Fitting a helical minibinder to a DUF1273 protein

A threonine on one of the target's helices is touched by four binder side chains in the starting design. Around it lie hydrophobic residues and charged groups of both signs. The target is a DUF1273 domain-containing protein from a Clostridiales bacterium, and the binder is an 85-residue minibinder that meets it with its second and third helices.

Target sequence: MIEHDLPALIKNETCAVTGHRTLKENFDRKKLDGKFTEIIEKEYKYFLVGMALGFDTECFLSLERLRKKFTDIKIVAVIPCVDQAAKFPPEERKEYNRMLTSADYIAAEKRTYFKNCMLIRNNFLVENSSYLLAYYDGESKKGGTYYTVSRAKKLGVITENIY

Starting binder: SELERLRAEAEAEIARLERALGGRPSPELERLRKLASDFEFFIHIQEKLGLSDSEFREVVRGLRARLRRIRRAARRVERELRAAA

All structures and binding effects here are model predictions, and experiments might show otherwise. Each step edits the template, meaning the best design so far, and is judged against it.

Step 1 makes I45→L in helix 2, where isoleucine rests against target V82. The predicted interaction benefits, and L45 enters the template. Leucine keeps that contact, while binder F41 gains target V82 and L100, H44 gains V82, and L49 loses it. Moving the side chain's branch point may let its neighbours settle differently.

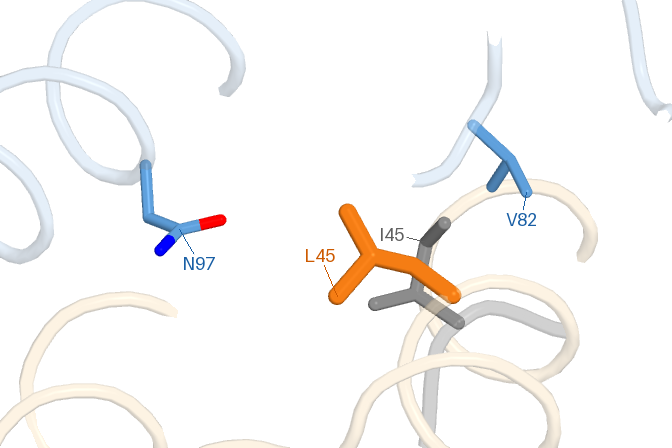
I45→L beside target V82 and N97, with the old side chain gray, the new one orange and target residues blue. The close-ups each come from a single predicted structure, whose polar contacts are dashed; the text follows the consensus of the predictions, so the two can differ.

Step 2 makes E55→A in helix 3, where glutamate lies against target R93 and K94 and forms a salt bridge with R93. The variant's predicted bond with the target is far weaker than the template's, and it is set aside. No reliable binding arrangement emerges. Alanine has neither charge nor reach, so losing the salt bridge is a likely cause.

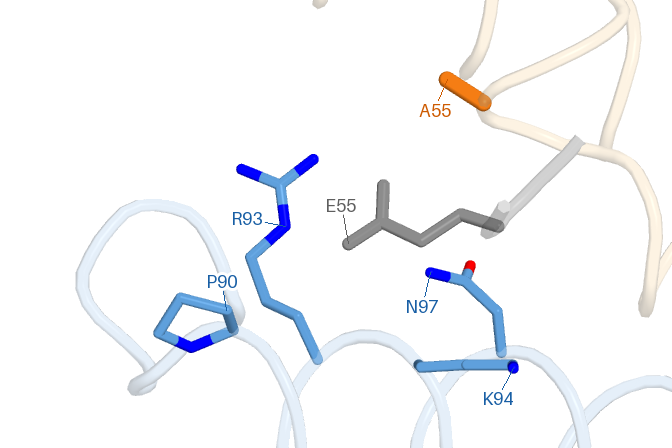
E55→A overlaid on the template's pose, near target R93 and K94.

Step 3 makes D38→G in helix 2, where aspartate only grazes target I106. The edit strengthens the modelled interaction and is kept. Glycine also grazes I106, but binder K34 now reaches target D5 and L35 reaches target D104, while F41 and K48 shed some contacts. Glycine usually destabilizes helices; here, removing a carboxylate beside a hydrophobic residue may outweigh that cost.

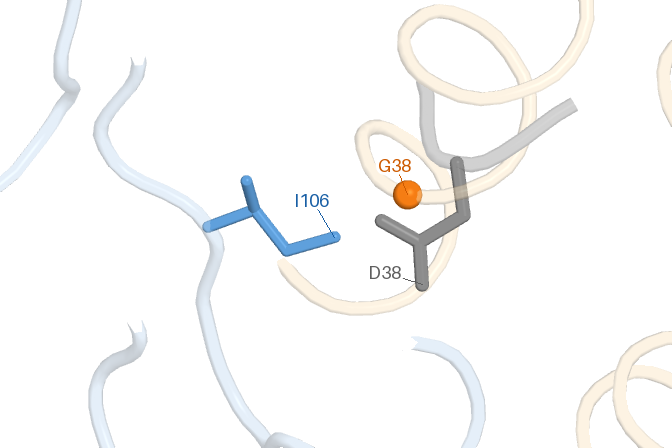
D38→G beside target I106.

Step 4 combines F42→Y, K48→N and R66→N. In helix 2, F42 touches target N97, L100 and T101, and K48 touches target T112; in helix 3, R66 hydrogen-bonds to the target backbone at T101 and A103. Incorporating these edits is expected to cut affinity sharply, so the template stands. The variant cannot be placed with confidence. A buried hydroxyl or the short asparagines could be responsible, but their effects cannot be separated.

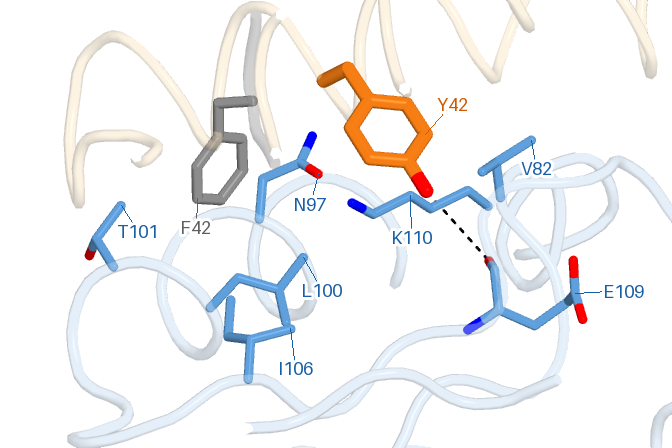
F42→Y among target residues including N97, L100, T101 and I106.

Step 5 makes K34→H in helix 2, where lysine lies against target D5 and Y105. The modelled complex appears about as stable as the template's, and the edit is not adopted. Histidine hydrogen-bonds to the side chain and backbone of D5, keeps Y105, and adds target L6 and P7. These extra contacts do not explain the level result.

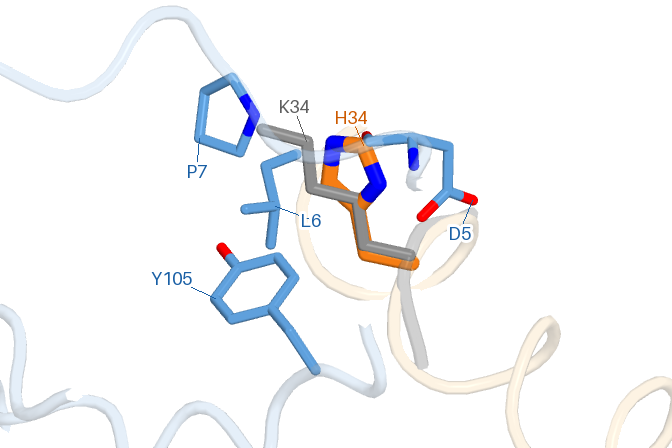
K34→H with target D5, L6, P7 and Y105.

Step 6 combines L51→K, E58→P and L63→F. Binder L51, in a loop, skims target N97; in helix 3, E58 touches target K94 and R98, and L63 touches target T101. The variant's predicted grip is much looser, and it is dropped. Its position on the target is uncertain. Proline disrupts helical hydrogen bonding and is a natural suspect, though the added charge or bulk may contribute.

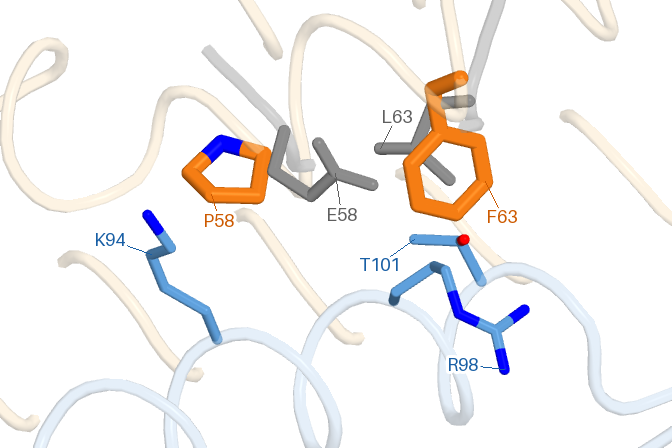
E58→P and L63→F near target K94, R98 and T101.

Step 7 makes S37→K in helix 2, where serine scarcely reaches target D5. The computed interaction is essentially unaffected, and S37 stays. Lysine does form a salt bridge with D5. Perhaps this pairing only repays the cost of displacing water and restraining a flexible side chain.

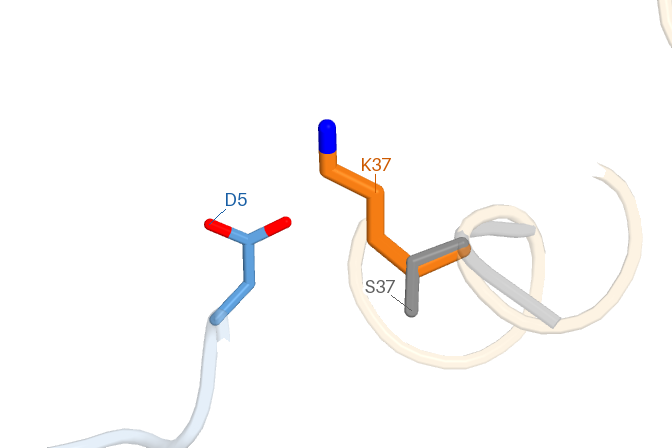
S37→K beside target D5.

Step 8 makes R31→Y in helix 2, where arginine sits near the likewise positive target K74. The predicted bond with the target is stronger than the template's, and Y31 is carried forward. Tyrosine lies against target K74, D104 and Y105 and hydrogen-bonds to D104. It probably both relieves repulsion and supplies a ring suited to this partly polar surface.

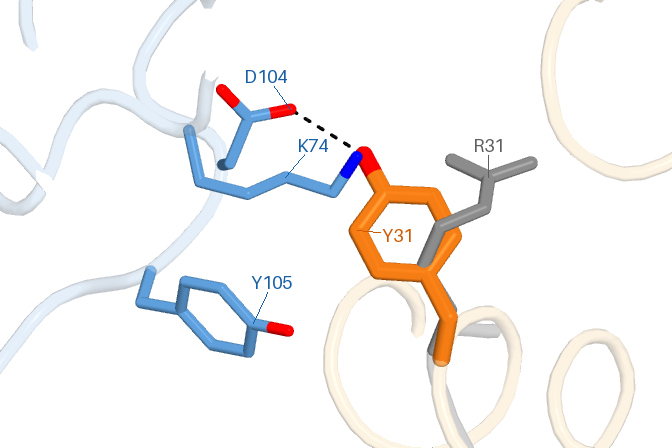
R31→Y with target K74, D104 and Y105.

Step 9 combines F42→N, E55→D and R66→K. Binder F42 covers target L100, T101 and I106, E55 pairs with target R93, and R66 bonds to the target backbone at T101, A103 and D104. Together the edits make the modelled interaction far weaker, and none is kept. No dependable complex is found. Both charges survive, but aspartate is shorter, lysine offers fewer hydrogen bonds, and asparagine replaces a hydrophobic ring; any of these could matter.

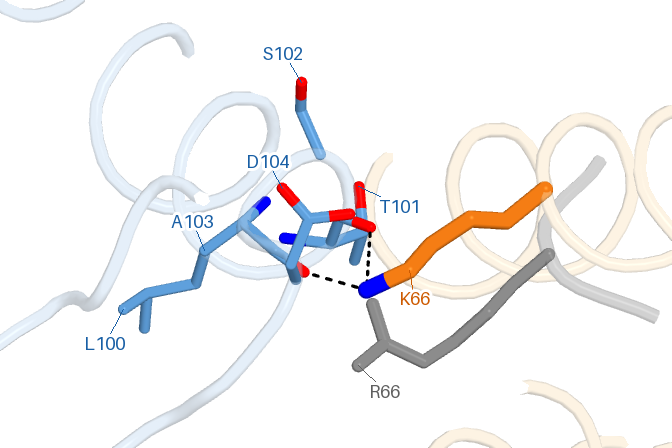
R66→K alongside target residues L100 through D104.

Step 10 makes L49→A in helix 2, where leucine touches target V82 and D83. The edit is expected to leave affinity about the same, and L49 remains. Alanine still meets D83, while binder K48 takes up contact with V82. The bulk of leucine therefore seems dispensable, perhaps because a neighbour compensates.

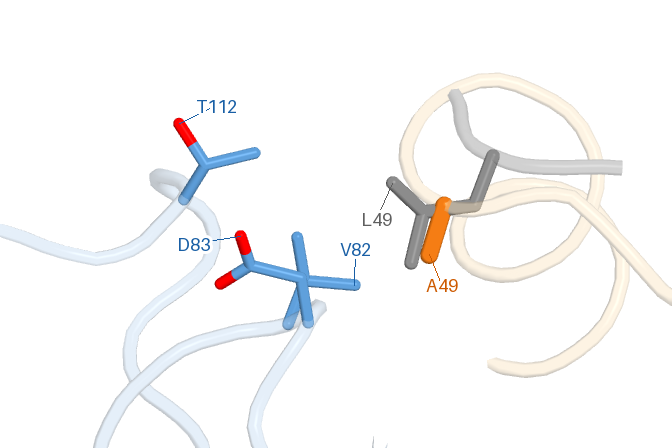
L49→A near target V82, D83 and T112.

Step 11 combines L49→K, L51→Q and E55→K. The two leucines meet target V82 and D83 and, lightly, N97, while the glutamate pairs with target R93. The computed complex appears far less stable, so the template is unchanged. The binder finds no convincing placement. Lysine facing R93 would turn attraction into repulsion, consistent with step 2, although the other edits may share the blame.

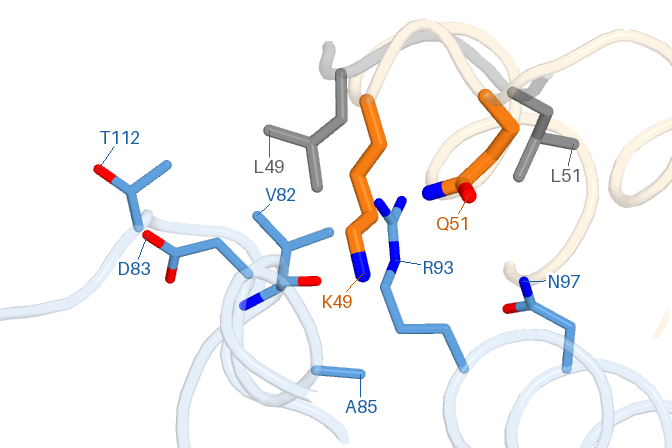
L49→K and L51→Q overlaid on the template's pose, near target V82, D83 and N97.

Step 12 makes G62→T in helix 3, where glycine just brushes target T101. The predicted grip is far looser than before, and glycine is retained. The variant has no trustworthy bound structure. A faint contact can conceal a tight space: the helices may approach too closely here to admit a larger residue.

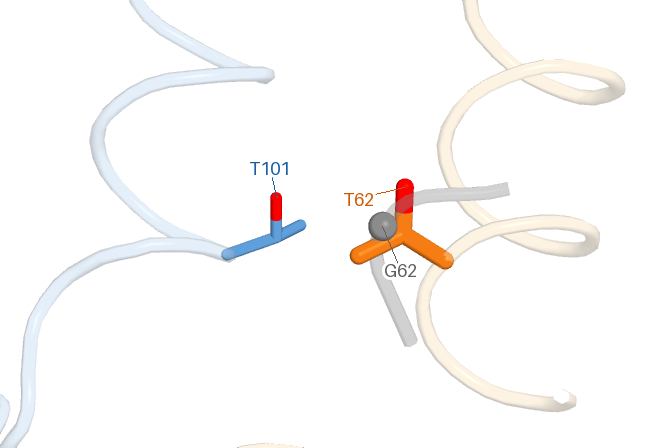
G62→T opposite target T101.

Step 13 combines F42→G, L45→S and L49→M, all in helix 2. Binder F42 covers target L100, T101 and I106, L45 grazes target V82 and N97, and L49 touches target V82 and D83. The predicted interaction suffers greatly, and the variant is discarded. Glycine makes no lasting contact, serine skims V82, methionine shifts to target A85, and binder H44 loses target K110. Stripping away hydrophobic surface is the likely problem, though no single edit is isolated.

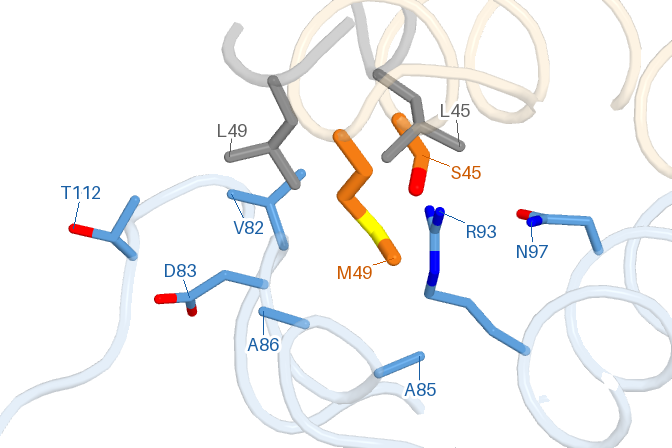
L49→M and L45→S near target V82, D83, A85 and N97.

Step 14 combines E55→S, L63→V and R66→Y in helix 3. These positions supply the salt bridge to target R93, a contact with target T101, and bonds to the target backbone at T101, A103 and D104. The modelled bond is much weaker than the template's, and the edits are rejected. How the variant would sit is unclear. Losing the glutamate might suffice, given step 2, but valine is also shorter than leucine, and tyrosine cannot reproduce arginine's several hydrogen bonds.

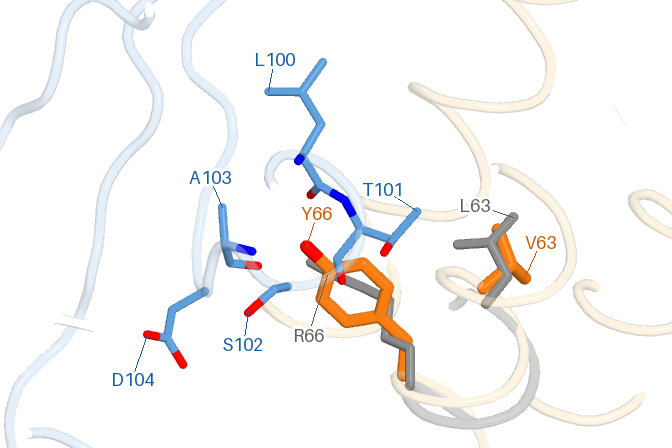
R66→Y and L63→V overlaid on the template's pose, beside target L100 through D104.

Step 15 combines H44→E, L49→A and G62→R. Binder H44, in helix 2, touches target K110 and hydrogen-bonds to its backbone; L49 meets target V82 and D83, and G62 brushes target T101. The edits make the predicted interaction far weaker and are left behind. Glutamate touches K110 without the hydrogen bond, and alanine keeps D83. Arginine presses on T101 and the positive target R98, while binder E58 and L63 lose their contacts with these residues. Since L49→A alone is neutral, suspicion falls on the other two edits, and crowding at 62 would agree with step 12.

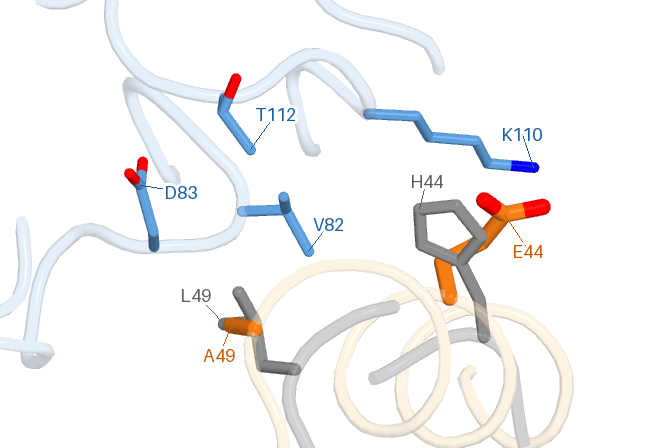
L49→A and H44→E with target V82, D83, K110 and T112.

Step 16 combines K34→H, L45→I and L51→F. Binder K34 now has a salt bridge and a backbone hydrogen bond with target D5 and touches target Y105; L45 grazes target V82 and N97, and L51 grazes N97. Incorporating the edits is expected to boost affinity, and all three are kept. Histidine again bonds to D5 and spreads across target L6, P7 and Y105, whereas I45 and F51 make only light contacts. K34→H was neutral on an earlier template and L45→I reverses step 1, so the gain may depend on context and cannot be assigned to one edit.

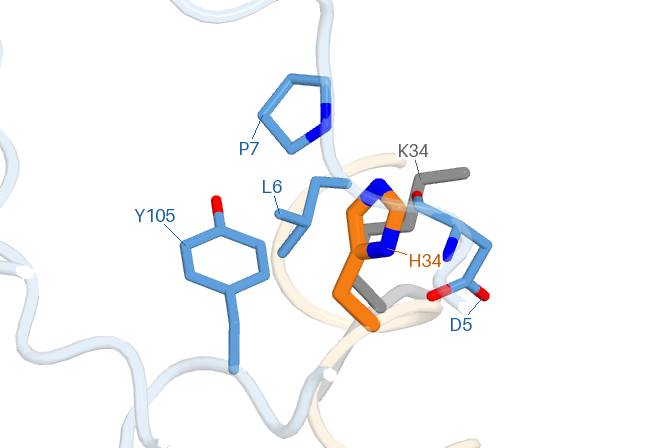
K34→H against target D5, L6, P7 and Y105.

This variant is the best overall, with a confidently modelled interface and predicted binding far better than at the start. Its net edits are R31→Y, K34→H, D38→G and L51→F.

Final binder: SELERLRAEAEAEIARLERALGGRPSPELEYLRHLASGFEFFIHIQEKLGFSDSEFREVVRGLRARLRRIRRAARRVERELRAAA

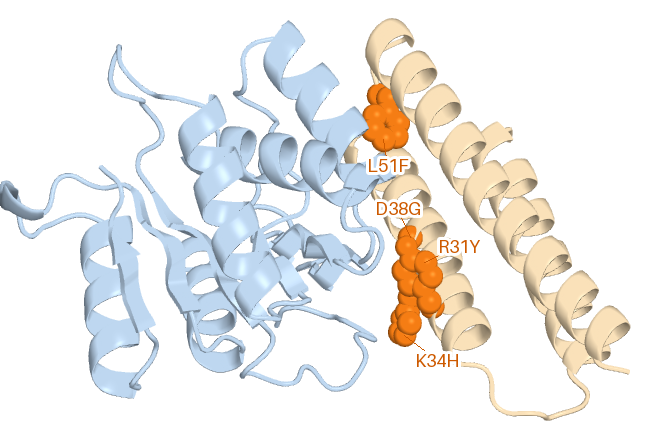
The whole final complex, with the target pale blue, the binder pale orange and side chains that differ from the start as orange spheres.

The predictions favor a hydrophobic centre with well-matched polar groups around it. In helix 2, binder F41 covers target I79, V82, I106, A108 and K110, and F42 covers target L100, T101 and I106. Tyrosine suits binder position 31, facing target K74, D104 and Y105, and glycine is preferred to aspartate at 38. Position 34 accepts histidine or lysine, 45 accepts leucine or isoleucine, and 49 tolerates alanine. In helix 3, the clearest preferences are glutamate at 55, paired with target R93, and glycine at 62, opposite target T101.

Binder F42, H44, L63 and R66, with H44 and R66 bonding to the target backbone, also look worth preserving, though they were changed only alongside other edits. The predictions argue against removing the acid at 55, enlarging 62 and, less certainly, placing proline in helix 3 or positive charges against target K74, R93 or R98. An extra salt bridge to target D5 from position 37 brings no predicted gain.